Q: What surface of the target does this binder cover? The target is a winged helix-turn-helix transcriptional regulator, and the design is a 75-residue minibinder.

Target: MNTDVFAAVANPTRREILEAVRDEPRSVTELTALFDLSRPAVSEHLRILRLAGLVREEPQGQRRIYHLEPAPLAELGEWLHPFERYWRDRLGDLARTLDDITEPDTEAQPDTATEHETRPRNGDQR

Starting binder: MSRLERKRLELRREVERLQRELDAHIAAYIAAAEIDPVLATLRSIEFFEKMARRGERLEGKVRDFVAEVEAAAAQ

Co-folded model of the target and the binder:
Amino acid sequence: MNTDVFAAVANPTRREILEAVRDEPRSVTELTALFDLSRPAVSEHLRILRLAGLVREEPQGQRRIYHLEPAPLAELGEWLHPFERYWRDRLGDLARTLDDITEPDTEAQPDTATEHETRPRNGDQR
Amino acid sequence: MSRLERKRLELRREVERLQRELDAHIAAYIAAAEIDPVLATLRSIEFFEKMARRGERLEGKVRDFVAEVEAAAAQ
């Protein structure tokens, strides 16, 4: 497991930056405009992404253009299978718990309302 | 139907909804990964972040409901 990649993508802003760079290569100036971030903030995000191997720099005159490196993200996708099983199991447990409570024995409810239909409907829970 | 049974059914529907969303996400991920594995991965990260929050909230609701049922069972 590559912890640098996990740490880099844990931040939602860095994921949005990756998506923008995936759409097309971007300069720091373009990213500051897209995300309404200060230039130092964008540069720090890009540094983290670059050190994790998720982007690379290409010099273009006095500007640096950032390109997506797709392989580490593709590898990360393979690590998402445990999360599917984890939640599938937990949701199944919740369903079983609720199904096992089909008729609480403590509910000696006053179902005597069968006396008359004139009783207003109560418990509109919408 | 009793208030407790109505609440149980509401929670059961919430569980079913999350189960359907998980199934739909996995199908969408598989289809998207053939075309653009990077985007598919980013979307899946977002999905599981949301699932964690929603799933944990629902677990709390079910836990509270179980406590309510147990309290009703006590004298």

A: A long, mostly helical surface. The binder's two helices cover a hydrophobic strip running from target Leu73 through Trp87 to Ile101, bordered by charged target residues such as Arg15 and Arg22. All structures and outcomes here are computed, not measured.

Q: The first trial is L42Y with S44Y, in the binder's second helix. Leu42 rests against target Arg15, Leu18, Glu19 and Leu73, while Ser44 grazes target Leu80. Is the target held more firmly?

A: No, about as firmly, by prediction, so the starting design remains the current lead. Tyr42 loses target Leu73 while Tyr44 settles against target Leu80, changes that may offset each other.

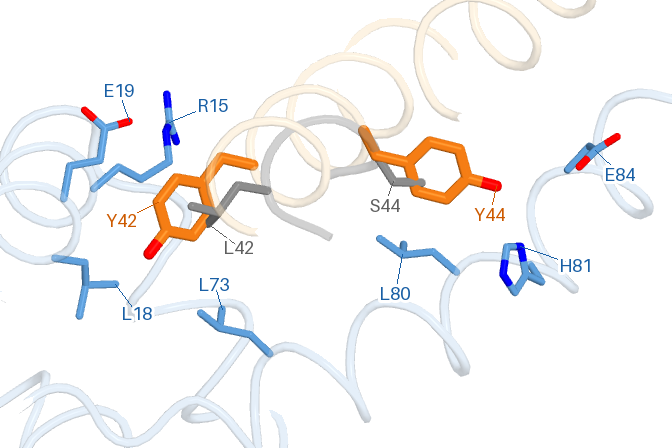
L42Y and S44Y near target Arg15, Leu73 and Leu80, with old side chains gray, new ones orange and target residues blue. Each close-up shows one of several predicted models, with close polar atoms joined by dashes; a bond that most other predictions lack is treated as absent in the text.

Q: In the first helix, Arg8 hydrogen-bonds to the backbone of target Leu98, and binder Leu18 touches target Leu91. Should I worry that R8V with L18H might wreck binding?

A: No, predicted binding seems unaffected, and the current lead stays. Val8 loses the hydrogen bond but still covers target Leu98, and His18 still meets target Leu91. The retained packing may suffice.

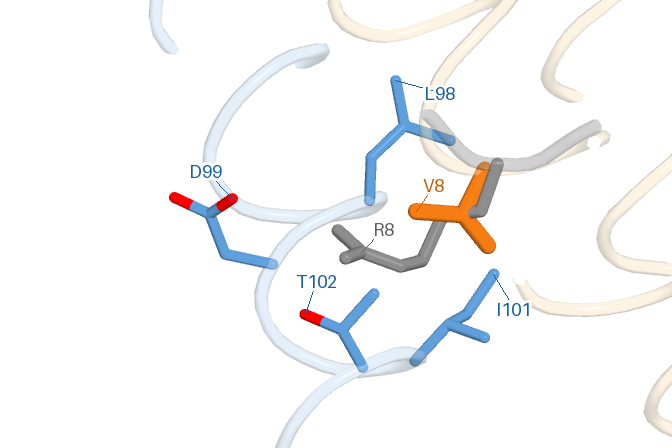
R8V beside target Leu98, Ile101 and Thr102.

Q: How does binding shift, if at all, with F48Y, A52G and E56F in the second helix? Phe48 lies against target Phe83 and Glu84; Glu56 contacts target Trp87, which Ala52 only brushes.

A: It is predicted to shift upward, and all three mutations carry forward. Tyr48 hydrogen-bonds to the backbone of target Glu84 and joins Phe56 against target Trp87. Aromatic neighbours plausibly suit that broad ring, though no mutation can be credited alone.

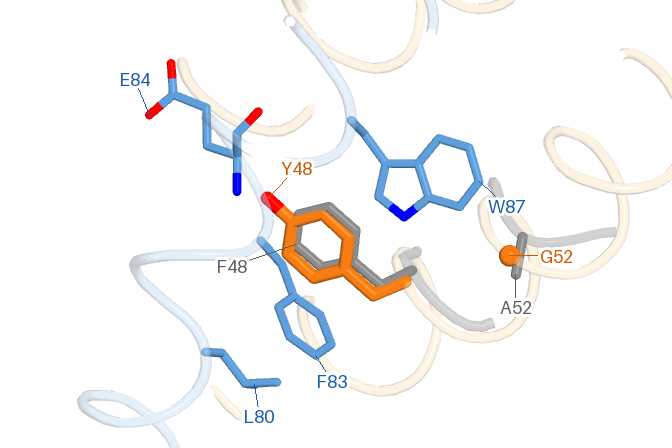
F48Y and A52G near target Phe83, Glu84 and Trp87.

Q: In the same helix, Met51 spans target Trp87 and Leu91, and Leu58 meets target Leu94. True or false: M51L with L58W boosts affinity.

A: False; computed affinity stays about level, so neither is kept. Leu51 retains only target Trp87, and Trp58 hardly reaches target Leu94. A larger side chain need not pack more closely.

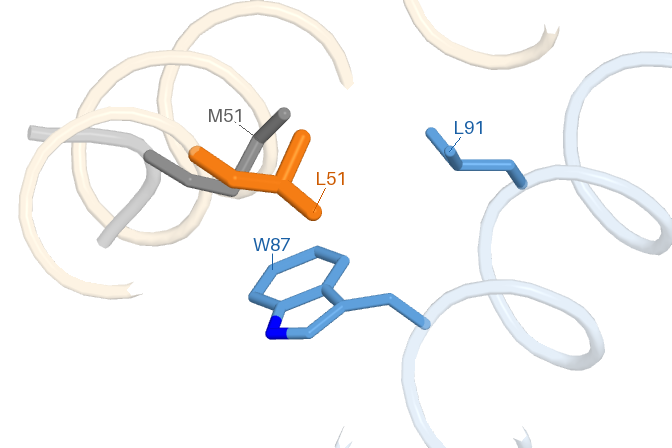
M51L beside target Trp87 and Leu91.

Q: Nearby, Gly55 skims target Trp87 and Phe56 leans on it. Is G55Y with F56V a help, a hindrance or neither?

A: Neither, the prediction says, and the current lead stands. Tyr55 covers target Trp87, Arg90 and Leu94, but Val56 makes no steady contact, and binder Tyr48 and Glu59 lose their polar links. Gains and losses may cancel.

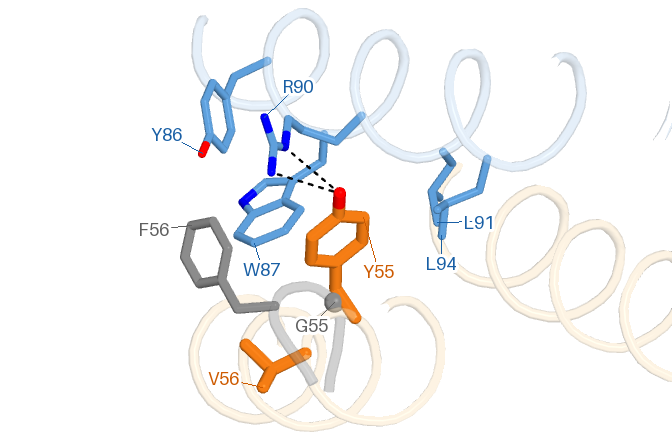
G55Y and F56V near target Trp87, Arg90 and Leu94.

Q: Early in the second helix, Val38 touches target Arg22, Leu68, Pro70 and Leu73, and Ser44 grazes target Leu80. I claim V38A with S44A beats the current lead. Agree or disagree?

A: Agree, it is predicted to bind better and becomes the current lead. Ala38 keeps just target Pro70 and Leu73, and Ala44 remains peripheral. The contacts don't explain the gain; alanine's preference for helices or an easier fit might.

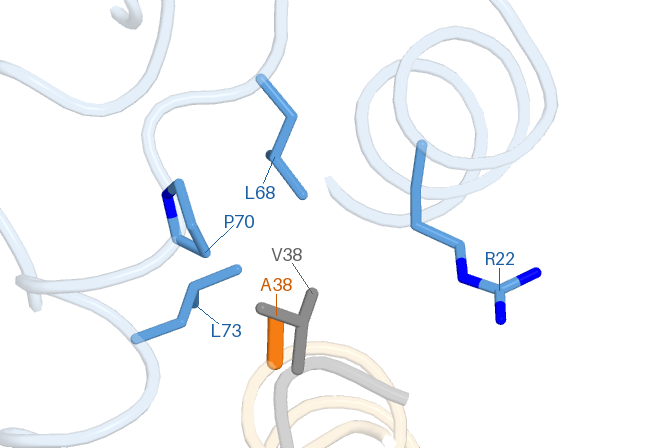
V38A among target Arg22, Leu68, Pro70 and Leu73.

Q: Asp36, in the binder's loop, forms a salt bridge with target Arg22, and Gly52 scarcely meets target Trp87. Does D36A with G52S tighten the hold?

A: No, the modelled hold is weaker, so both are dropped. Ala36 cannot pair with the arginine, while Ser52 stays marginal, making the lost bridge the likelier cause.

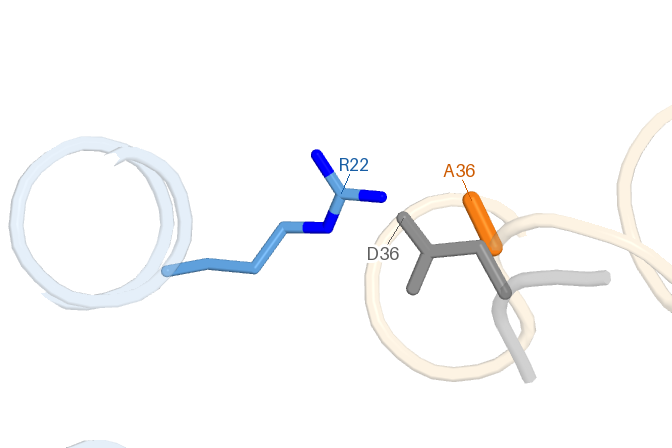
D36A beside target Arg22.

Q: First-helix Ile26 contacts target Glu84, and second-helix Leu39 contacts target Glu19 and Arg22. I fear I26V with L39Y could spoil binding. Should I?

A: No, little change is expected, and neither is adopted. Val26 still reaches target Glu84, and Tyr39 keeps target Arg22, suggesting some freedom of size at both positions.

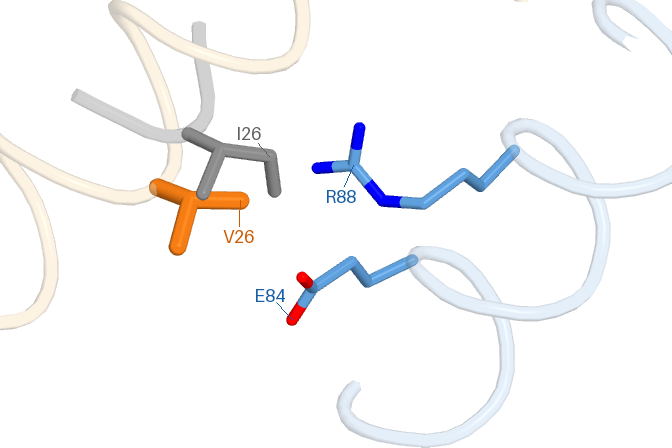
I26V near target Glu84 and Arg88.

Q: Which way does binding move with R8Y and L39G? In the current lead, Arg8 bonds to target Leu98 and Asp99, and Leu39 lies across target Glu19 and Arg22.

A: It hardly moves in the prediction, so the current lead holds. Tyr8 hydrogen-bonds to target Asp99, perhaps standing in for arginine's salt bridge. Gly39 gives up its packing and binder Arg43 loses its bridge to target Glu19, with no evident net cost.

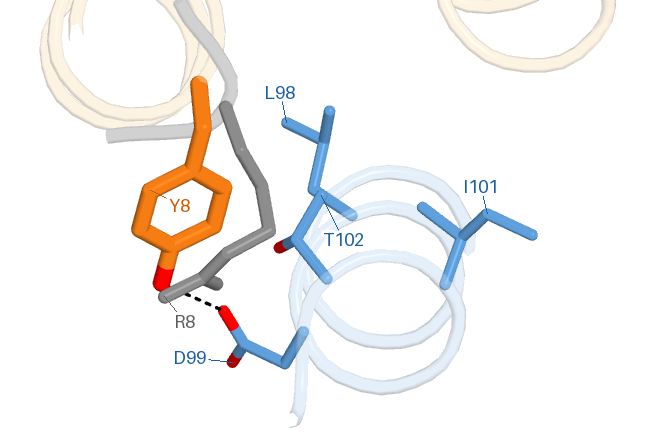
R8Y near target Leu98, Asp99 and Thr102.

Q: Leu42 sits among target Arg15, Leu18, Glu19 and Leu73, and Met51 on target Trp87 and Leu91. True or false: L42E with M51P raises affinity.

A: False; predicted affinity falls sharply, and the pair is discarded. Neither new residue holds a steady contact, and binder Ala38 loses its packing too. Proline probably disrupts the second helix, while glutamate brings charge to a partly hydrophobic site beside target Glu19. Either could be responsible.

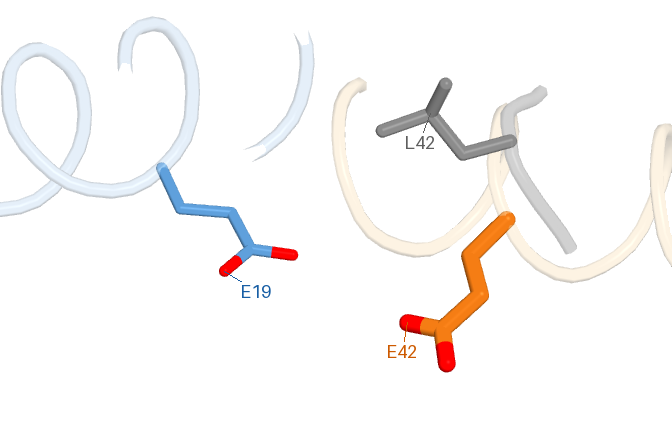
L42E near target Glu19, with the old binder laid onto the new pose.

Q: What is your verdict on A38N with E59L? Ala38 touches target Pro70 and Leu73; farther along that helix, Glu59 pairs with target Arg90 and contacts target Leu94.

A: A predicted hindrance, so neither stays. Asn38 adds target Leu68, and Leu59 trades the salt bridge for contact with target Trp87. A polar amide in a nonpolar patch may be costly, as may the missing charge pair.

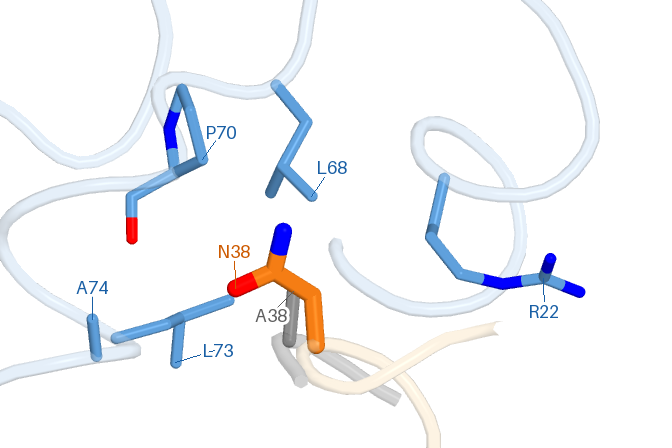
A38N among target Leu68, Pro70 and Leu73.

Q: First-helix Gln19 rests on target Leu91, and second-helix Phe65 on target Leu98 and Ile101. Would you agree that Q19S with F65Y makes a better binder?

A: I disagree; it is modelled as about equal, and the current lead remains. Tyr65 hydrogen-bonds to target Glu103, but Ser19 barely reaches the target, and binder Arg8 swaps its earlier bonds for a bridge to that same glutamate. It looks like an even exchange.

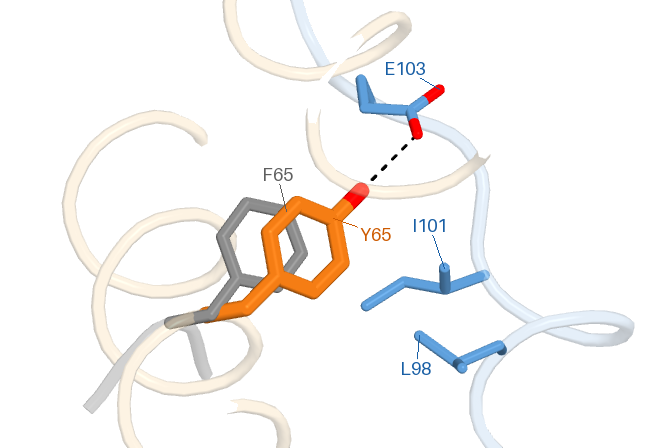
F65Y beside target Leu98, Ile101 and Glu103.

Q: Ser2, at the binder's tip, hydrogen-bonds to target Glu103, and Arg8 bonds to target Leu98 and Asp99. Does S2D with R8K grip more firmly?

A: No, the computed grip is much the same, and neither is retained. Asp2 has no steady partner, while Lys8 bridges to target Glu103 and still lies on target Leu98 and Ile101, which may compensate.

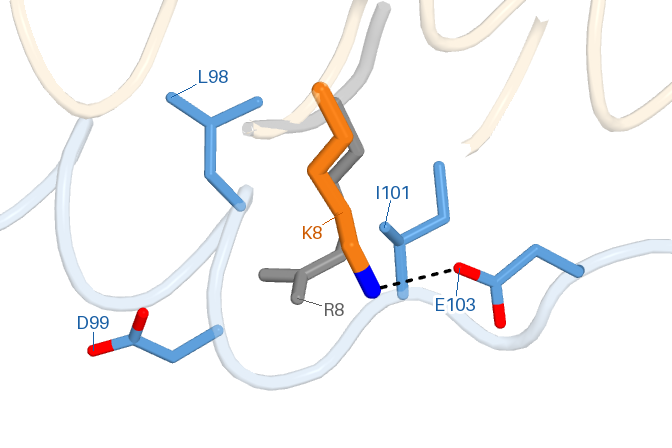
R8K near target Leu98, Asp99 and Glu103.

Q: Ala38 meets target Pro70 and Leu73, and Met51 meets target Trp87 and Leu91. Should A38I with M51F worry me?

A: Yes, binding is predicted to worsen, so both are set aside. Phe51 keeps methionine's partners and Ile38 adds target Ala74, but binder Thr41 loses its packing and hydrogen bond with target Leu73. Bulk at binder position 38 may prop the surfaces apart, though Phe51 could contribute.

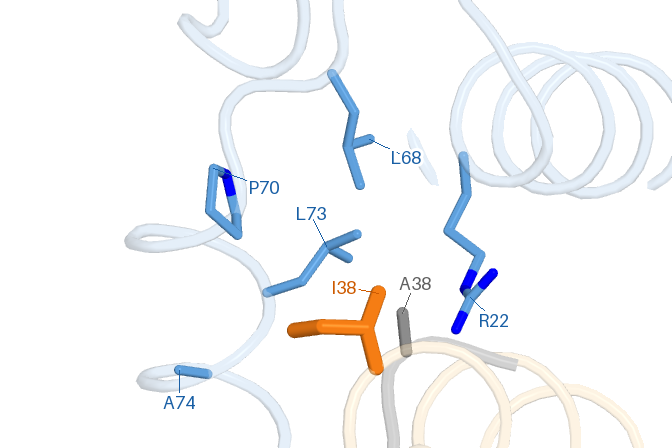
A38I among target Pro70, Leu73 and Ala74.

Q: How does binding shift with L18Y and T41E? Binder Leu18 touches target Leu91. Thr41, in the second helix, hydrogen-bonds to the backbone of target Leu73 and contacts target Leu76 and Gly77.

A: Downward, by prediction, leaving the current lead in place. Tyr18 keeps target Leu91, but Glu41 loses the hydrogen bond, and binder Ala38 loses its packing. A likely reason is that charged glutamate cannot donate to a backbone carbonyl as threonine can.

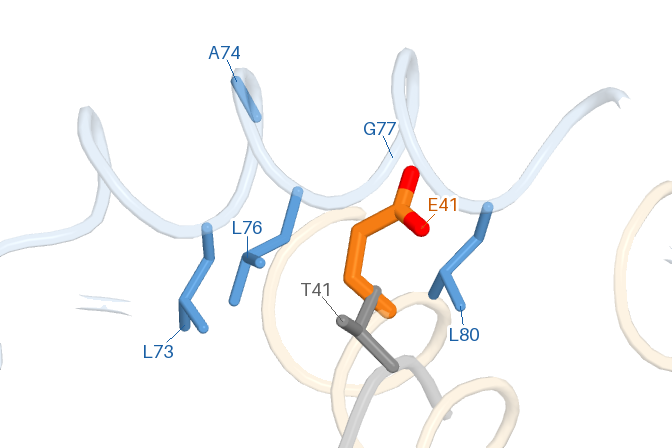
T41E near target Leu73, Leu76 and Gly77.

Q: A turn along, Ile45 nestles against target Val9, Arg15 and Leu76, and Glu46 just brushes that arginine. True or false: I45L with E46N increases affinity.

A: True, predicted affinity goes up, and this becomes the current lead. Leu45 adds target Leu80, and Asn46 hydrogen-bonds to target Arg15. Leucine's different branching may fit better, the new bond may help, or both.

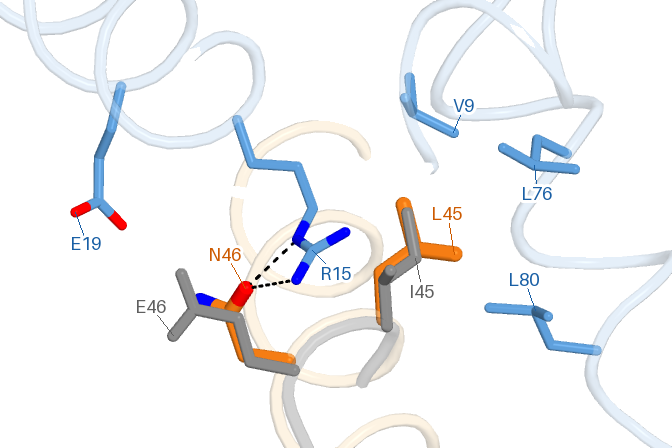
I45L and E46N near target Val9, Arg15, Leu76 and Leu80.

Q: Gln19 contacts target Leu91, Ile26 contacts target Glu84, and Gly52 skims target Trp87. Do Q19M, I26Y and G52M together help or hinder?

A: Neither, really, as modelled, so they are not kept. Each new residue has its predecessor's partner, and binder Met51 loses target Leu91. The added bulk seems to find little new surface.

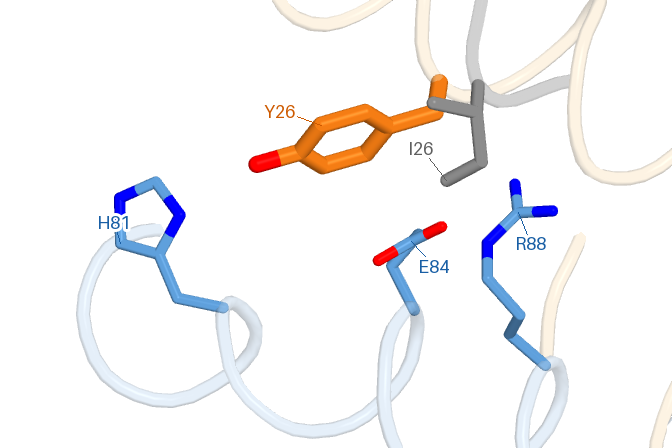
I26Y near target His81, Glu84 and Arg88.

Q: Which design comes out best overall?

A: The one carrying V38A, S44A, I45L, E46N, F48Y, A52G and E56F. It is predicted to bind far better than the start, with a confidently modelled interface.

Final binder: MSRLERKRLELRREVERLQRELDAHIAAYIAAAEIDPALATLRALNFYEKMGRRGFRLEGKVRDFVAEVEAAAAQ

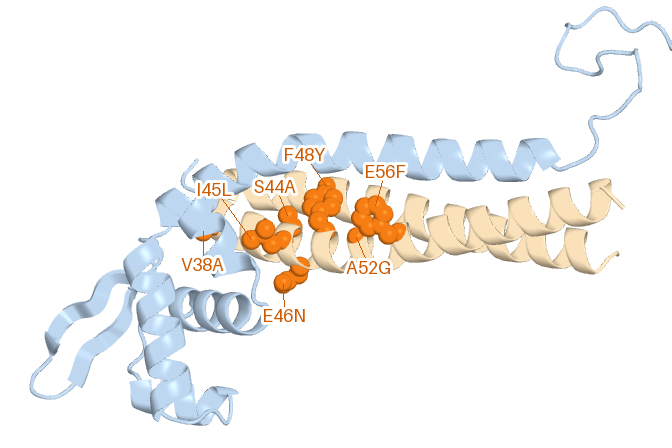
The final complex, with the target pale blue, the binder pale orange and side chains that differ from the start as orange spheres.

Q: So what does this target want from a binder?

A: The predictions favor nonpolar cover along its helices. Binder Leu11, Val15, Val62 and Phe65 supply it from target Leu91 to Ile101, and binder Leu42 and Leu45 around target Leu73 to Leu80. Around target Trp87, they favor aromatic Tyr48 and Phe56 alongside Met51. Near target Leu73, they favor small Ala38 and the hydroxyl of Thr41. At the edges, binder Asp36, Asn46, Glu49 and Glu59 offer polar partners to target arginines, while binder positions 8, 19, 26 and 39 accept varied side chains.

Because mutations come in groups, individual preferences are inferences. With that caution, the predictions argue against bulky or polar residues at binder position 38, glutamate at 41 or 42, proline within the second helix, and removing the acid at 36 or possibly 59.